Designing a minibinder against glycine cleavage system H protein

This site on glycine cleavage system H protein poses a chemical problem: exposed hydrophobic side chains lie among acidic ones. A binder must cover the former without burying the latter unpaired. All structures and binding outcomes here are predictions, and none comes from measurement.

Target: MTTYYTAEHEWIRVEGDVGTVGITKFAAEKLGDVVFVELPDAGKKVKKEGDMAVVESVKAASDVYAPVSGDVVEANASIVDDPATVNADPEGGGWFVKLKLLNAGELSGLMDKAAYDKFCAEQ

Starting binder: SLSPAEDAERKYKIARSLRTMAKIQERMAGRRAEFRALQKEQTPASKARMLEIERILRNYYAAYQFFEQRVADLEAL

Modelled complex:
């Protein structure tokens, strides 16, 4: 089980051919209180860096992009009903979707935790 | 007074907020329908779900009020 990060502050945690996707603590803190989340339906196909979800906070609206291409196999209904979970547990219970990976090779372009932490420090 | 670019951004934010409010209303309608169906069952599980739906509806109503106020503020510019 390995976690990767994007420059757009998405994380993907991979186990086998399934990746769980969300936004990082850095992104959730920068957004402020999340009040609305829109997630794709199961069965939707997403492309790496393509539109995947919408998050709206008291400060801003943000598009959330797919870290890799894949098929949406599950969307987290609990954050749709209770968006504050994204702030409270962004890298755990605040997950957005599970993707069945189309091309695991796309992970090689993403950051690991150490690289992501360095990227955030430079922001 | 707003520049053309600032006015376009204002209008975009209004339109986006109105779409979000409509989605929230649709979600609330679904949860109210779920609540009414559960009222017929009278089990511990259905009662527990009804309490959770009440919490969810309070969250949606607060979010709706937030976007409603944002639209009003933007319309006043």
């Amino acid at each position: 089980m390995t976690t990767y990060y994007t420059a757009e502050h998405e994380w993907i945690r991979v186990e086998g051919d399934v990746g769980t996707v969300g936004i990082t603590k850095f992104a959730a803190e920068k957004l402020g209180d999340v009040v609305f989340v829109e997630l794709p339906d199961a069965g939707k196909k997403v492309k790496k860096e393509g539109d995947m979800a919408v998050v709206e906070s008291v400060k801003a609206a943000s598009d959330v992009y797919a870290p890799v291409s894949g098929d949406v196999v599950e969307a987290n209904a609990s954050i749709v009903d209770d968006p504050a979970t994204v702030n409270a547990d962004p890298e755990g219970g605040g997950w957005f979707v599970k993707l069945k990976l189309l091309n695991a090779g796309e992970l090689s372009g993403l950051m690991d935790k150490a690289a992501y932490d360095k990227f955030c420090a430079e922001q | 007074s707003l520049s053309p670019a600032e006015d376009a951004e204002r209008k975009y934010k209004i339109a986006r907020s109105l779409r979000t409010m409509a989605k929230i209303q649709e979600r609330m309608a679904g949860r109210r329908a779920e609540f009414r169906a559960l009222q017929k069952e009278q089990t511990p599980a259905s009662k527990a779900r009804m309490l959770e739906i009440e919490r969810i509806l309070r969250n949606y109503y607060a979010a709706y009020q937030f976007f409603e106020q944002r639209v009003a503020d933007l319309e006043a510019l």

The 77-residue binder lays two helices across the target's Val35, Phe36 and Val58, and reaches its acids Glu38, Glu56, Asp81 and Asp82. Each variant changes the binder and is compared with the reference, the best design so far.

1. Phe67His gives a large predicted loss. In helix 2, Phe67 packs against target Val35, Phe36 and Glu56, whereas the variant has no reliable docked model. Histidine's polar ring probably suits this largely hydrophobic spot poorly.

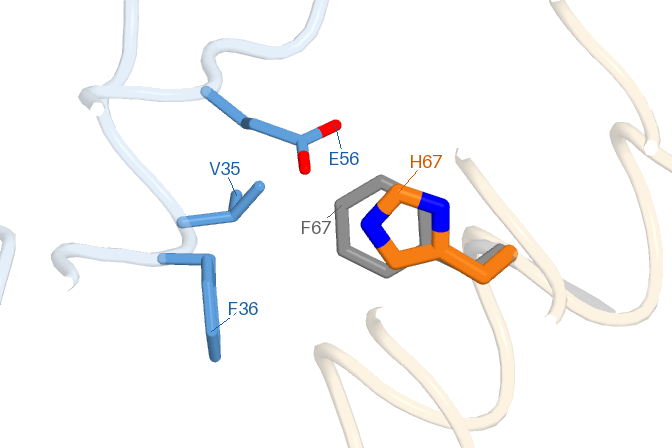
Phe67His overlaid on the reference pose near target Val35, Phe36 and Glu56, with the old side chain gray, the new one orange and target residues blue. Only one of the repeated predictions is pictured each time, with dashes for its possible hydrogen bonds; only those that persist from model to model count as bonds in the text.

2. Phe66Ala ranks lower. The helix 2 ring covers target Val35 and Val58, but alanine only grazes Val58, and binder Arg27 and Tyr60 also lose contacts. A methyl group seems too small here.

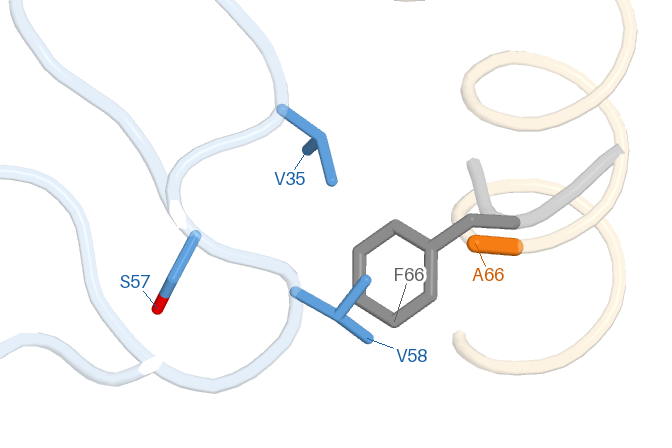
Phe66Ala beside target Val35, Ser57 and Val58.

3. Tyr60Phe is computed to be favorable and becomes the reference. The tyrosine, in helix 2, hydrogen-bonds to target Asp81 and the Val80 backbone, while phenylalanine simply packs against Asp81. Those bonds may not repay the cost of stripping water from the hydroxyl.

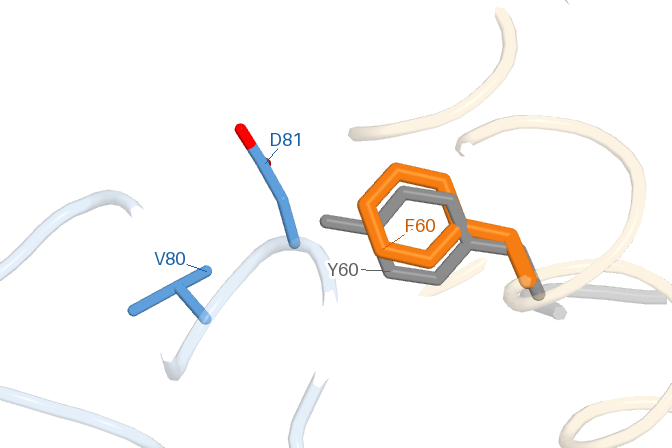
Tyr60Phe with target Val80 and Asp81.

4. Ile24Trp + Asn59Asp + Arg70Lys ranks far lower, with no dependable pose. In the reference, Ile24 in helix 1 rests on target Phe36. From helix 2, Asn59 bonds to the target's Asp81 backbone, and Arg70 to its Glu56 and Ser57 backbone. Added bulk, negative charge or the missing guanidinium could each be responsible.

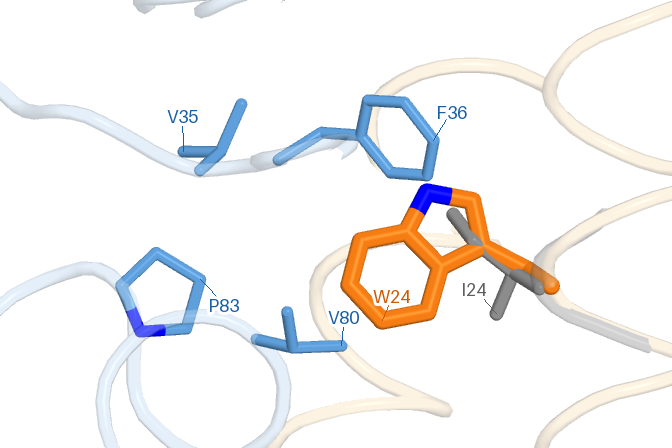
Ile24Trp overlaid on the reference pose near target Val35, Phe36, Val80 and Pro83.

5. Phe60Arg + Ala63Gly is expected to be a much weaker binder, and its placement is uncertain. The ring against target Asp81 is gone, as is the helix 2 methyl brushing target Val35. Arginine might seem suited to an acid, but any benefit is outweighed, perhaps because glycine destabilizes helices.

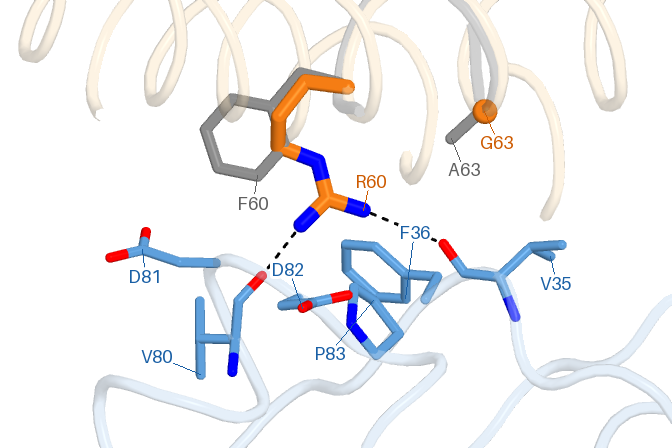
Phe60Arg + Ala63Gly near target Val35, Phe36, Val80 and Asp81.

6. Thr20Ile leaves the ranking about level and is not kept. This helix 1 position stays on target Phe36 and trades a hydrogen bond to Glu56 for packing against it, while binder Arg16 and Lys23 lose some packing. The effects appear to cancel.

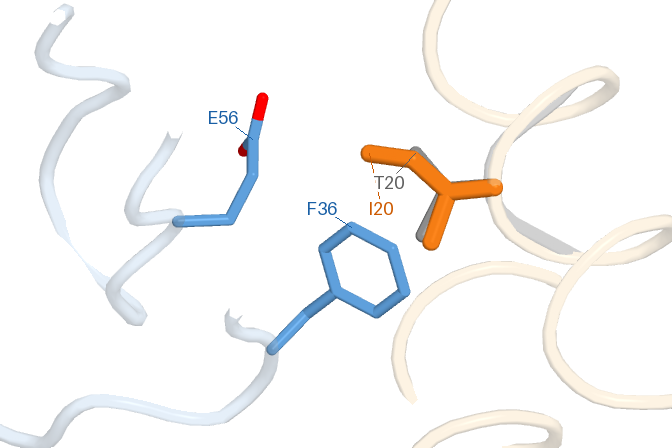
Thr20Ile against target Phe36 and Glu56.

7. For Arg19Lys + Asn59Asp, the predicted loss is large. Neither residue at position 19, in helix 1, holds a steady contact. Asp59 gives up the bond to the target's Asp81 backbone and brings negative charge near its Asp82, making repulsion the likelier explanation.

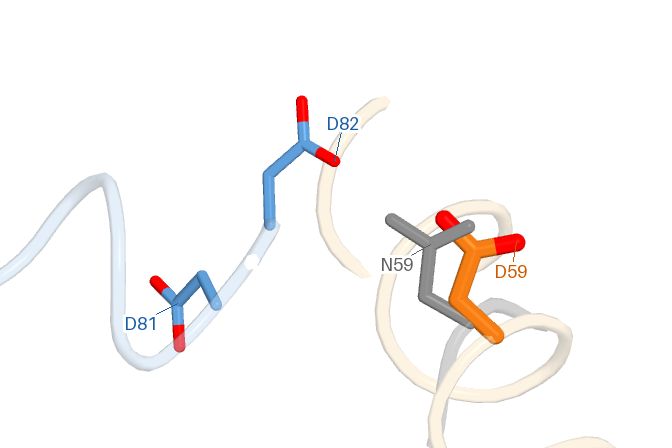
Asn59Asp near target Asp81 and Asp82.

8. Phe66Trp is computed to be unfavorable. Tryptophan keeps target Val58 but loses Val35, and binder Arg70 releases target Glu56 and Ser57. The larger ring may disturb its neighbor one helical turn away.

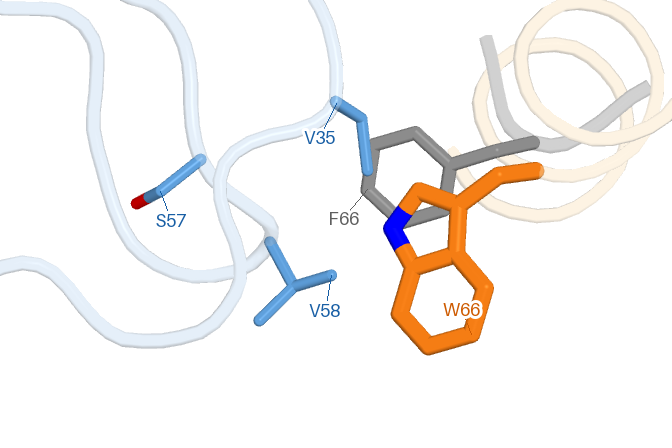
Phe66Trp beside target Val35, Ser57 and Val58.

9. Arg16Phe + Phe60Tyr ranks far below the reference and yields no trustworthy complex. In helix 1, Arg16 pairs with target Glu56 and packs on Ala61, and phenylalanine cannot supply its charge. Restoring Tyr60 also undoes an earlier gain, so both changes may contribute.

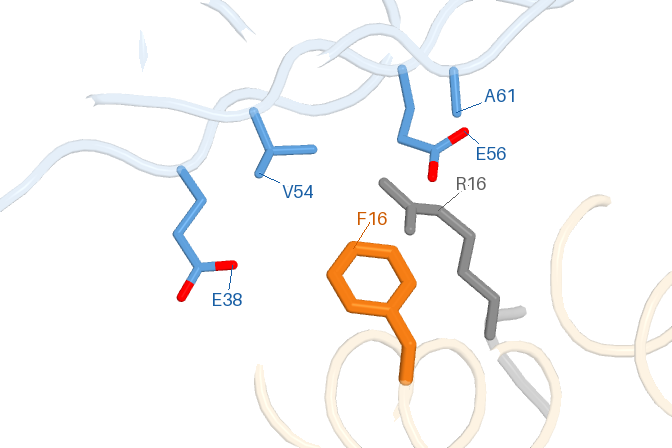
Arg16Phe near target Glu38, Val54, Glu56 and Ala61.

10. Asn59Tyr brings a large predicted loss. Tyrosine bonds to the target's Val34 backbone and packs on its Val35 and Pro83, but abandons the Asp81 backbone. The new contacts alone do not explain the result, though the small amide's original bond may be hard to replace.

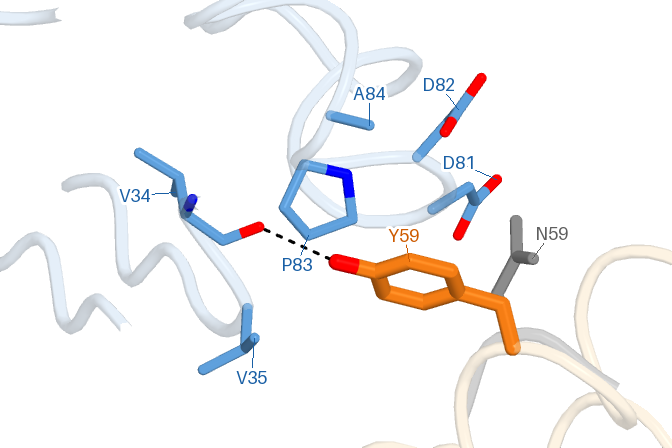
Asn59Tyr among target Val34, Val35, Asp81 and Pro83.

11. Lys23Asp is computed to be strongly unfavorable. The helix 1 lysine lies on target Phe36 and forms a salt bridge with Glu38. Aspartate keeps the Phe36 contact but faces Glu38 with like charge, presumably turning attraction into repulsion.

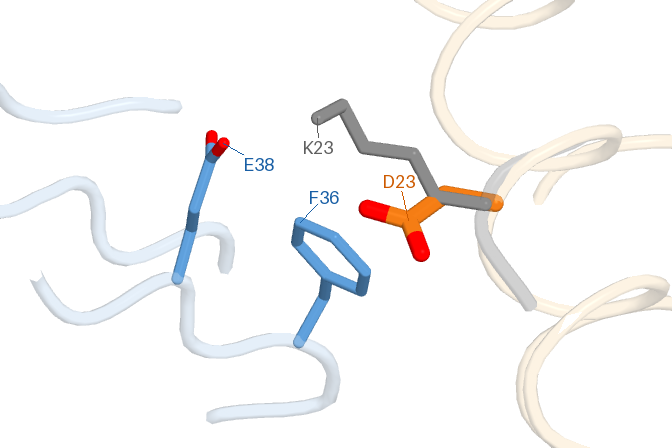
Lys23Asp with target Phe36 and Glu38.

12. Lys23Val + Phe66Val ranks higher, and both changes enter the reference. Val23 keeps target Phe36 without the Glu38 salt bridge, and Val66 keeps Val58. Binder Ala63 now packs on target Val35 and Arg70 bonds to the Val58 backbone, although Arg16 loses target Glu56. Compact side chains may let the helices settle closer, but neither change is isolated. Since Lys23 can go, the aspartate in variant 11 probably suffers mainly from its own charge.

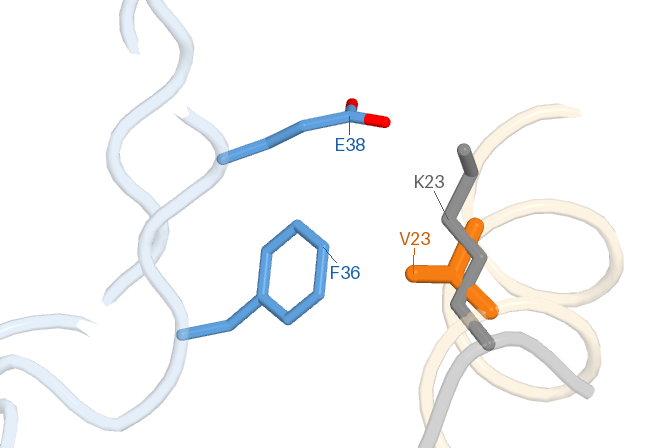
Lys23Val with target Phe36 and Glu38.

13. Arg16Lys + Arg19Met is expected to be a weaker binder. In this reference, Arg16 pairs with target Asp63 and Arg19 with target Glu38. Lys16 merely skims Glu56 and Ala61, and Met19 makes no lasting contact. Losing these salt bridges plausibly accounts for the drop.

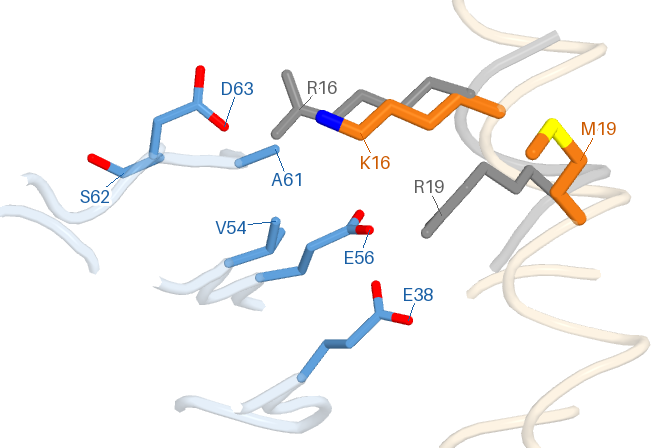
Arg16Lys + Arg19Met near target Glu38, Glu56, Ala61 and Asp63.

14. With Arg27Phe comes a large predicted loss. Like the helix 1 arginine, phenylalanine packs on target Phe36 and Val80, but it cannot bond to the Val37 backbone, and binder Phe60 slips off target Asp81. The ring apparently offers nothing in compensation.

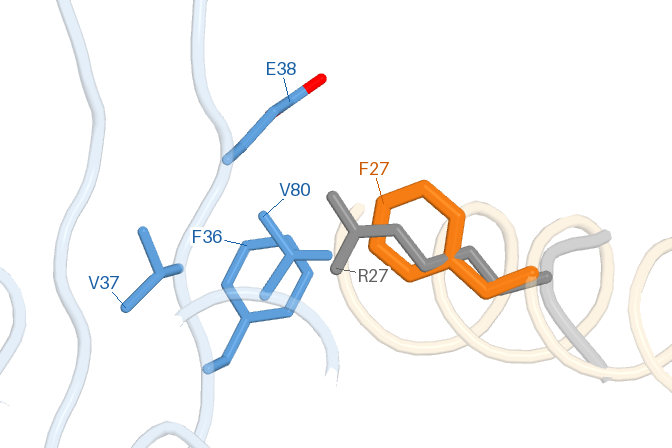
Arg27Phe among target Phe36, Val37, Glu38 and Val80.

15. Thr20Ile + Arg27Trp + Phe67Met gives a predicted gain, and all three are carried forward. Ile20 packs on target Phe36 and Glu56, while Met67 retains only Glu56. Trp27 also lacks the Val37 bond, but extends its packing from target Phe36 and Val80 to Glu38. Binder Arg16 regains target Glu56, whereas Phe60 loses its packing and Arg70 its Val58 bond. The broader indole may compensate where phenylalanine cannot, though credit belongs to the combination.

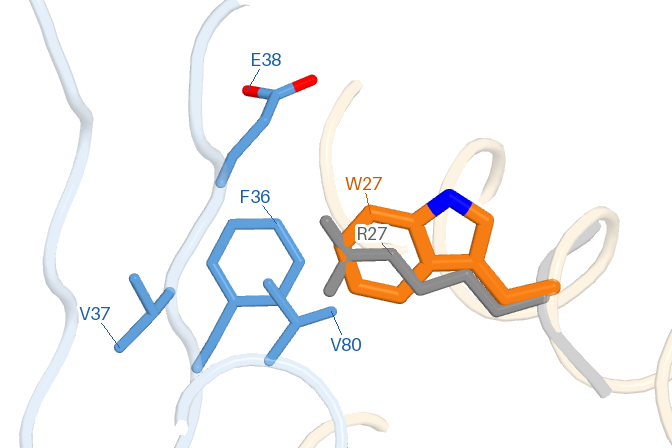
Arg27Trp among target Phe36, Val37, Glu38 and Val80.

16. Val66Ile makes no appreciable difference to the ranking, so valine stays. Both side chains pack on target Val35 and Val58 in this background, and the extra carbon finds no new partner.

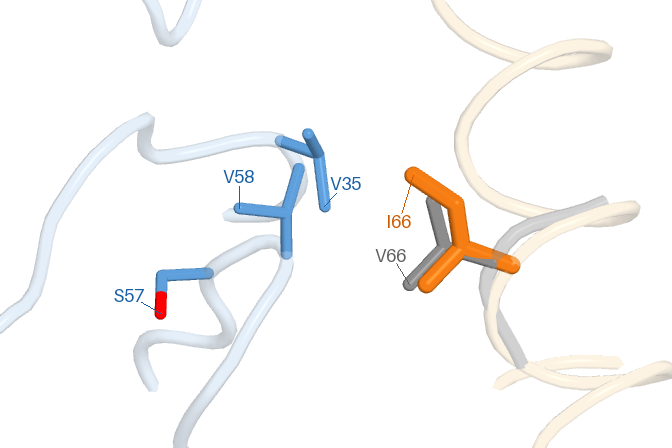
Val66Ile beside target Val35, Ser57 and Val58.

17. Arg16Lys + Asn59Asp ranks far lower, without a credible docked arrangement. It replaces the arginine bridging target Glu56 and Asp63, and the amide bonded to the target's Asp81 backbone. Each change has appeared in an earlier predicted loss, but neither has been tried alone.

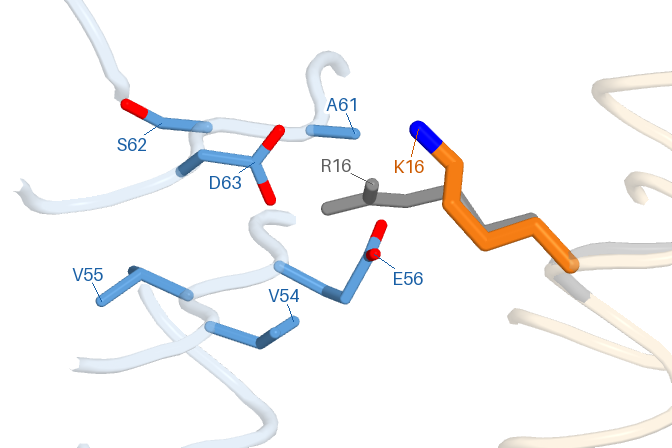
Arg16Lys overlaid on the reference pose near target Glu56, Ala61 and Asp63.

18. Ile20Thr + Ile56Leu + Phe60Leu is computed to be highly unfavorable. Thr20 recovers its bond to target Glu56, and Leu56 in helix 2 still packs on target Asp81. Leu60 loses the ring's light touch on target Val80 and Asp81. Binder Arg16 lets go of Glu56, while Arg70 gains packing on target Ala60. These modest shifts do not clearly explain so large a drop.

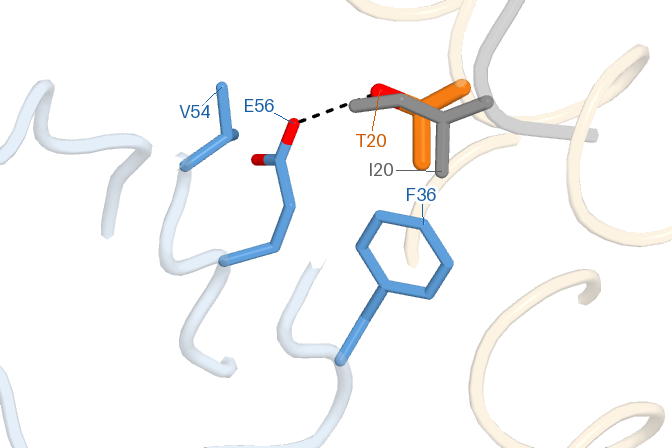
Ile20Thr with target Phe36, Val54 and Glu56.

19. Arg19Ala + Met67Leu results in a predicted loss. Alanine removes the salt bridge to target Glu38, and leucine only brushes target Glu56, which methionine packs against. Either lost charge or shorter reach could matter.

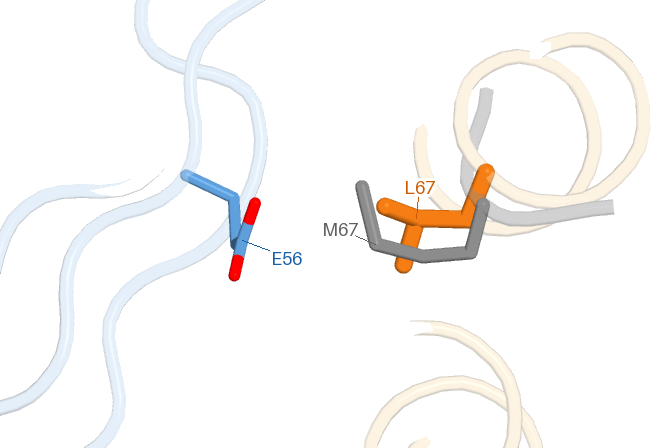
Met67Leu beside target Glu56.

The best design is variant 15, which differs from the start by Thr20Ile + Lys23Val + Arg27Trp + Tyr60Phe + Phe66Val + Phe67Met. It ranks far higher than the start, and its interface is predicted with confidence.

Final binder: SLSPAEDAERKYKIARSLRIMAVIQEWMAGRRAEFRALQKEQTPASKARMLEIERILRNFYAAYQVMEQRVADLEAL

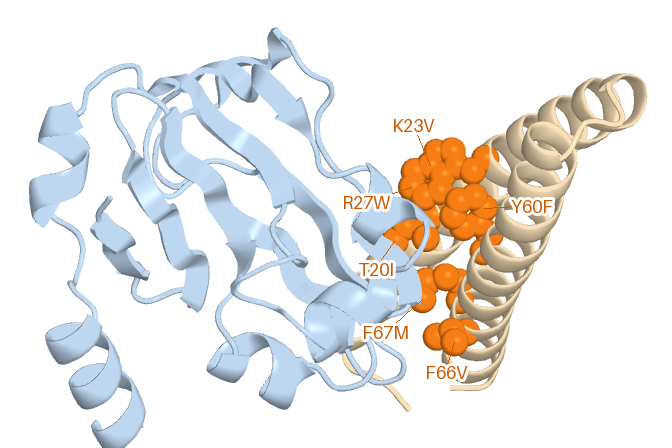
The final complex, with the target pale blue, the binder pale orange and side chains that differ from the start shown as orange spheres.

The predictions favor a hydrophobic center. Binder Ile20, Val23, Ile24 and Trp27 cover target Phe36, and Ala63 and Val66 cover target Val35 and Val58. Position 66 suits a medium, branched side chain, while position 67 accepts phenylalanine or methionine against target Glu56. Phenylalanine is preferred to tyrosine at position 60.

Around this center, the favored design pairs arginines with the target's acids: Arg16 with Glu56 and Asp63, Arg19 with Glu38, Arg70 with Glu56, and the untested Arg31 and Arg55 with Asp81 and Asp82, respectively. Binder Asn59 supplies a small neutral amide for the target's Asp81 backbone, and Ile56 packs on that residue.

The predictions argue against aspartate at binder position 23 and probably 59, tyrosine at 59, phenylalanine at 27, histidine at 67, and alanine or tryptophan at 66. They also discourage replacing Arg16 or Arg19, although that evidence comes only from combined changes.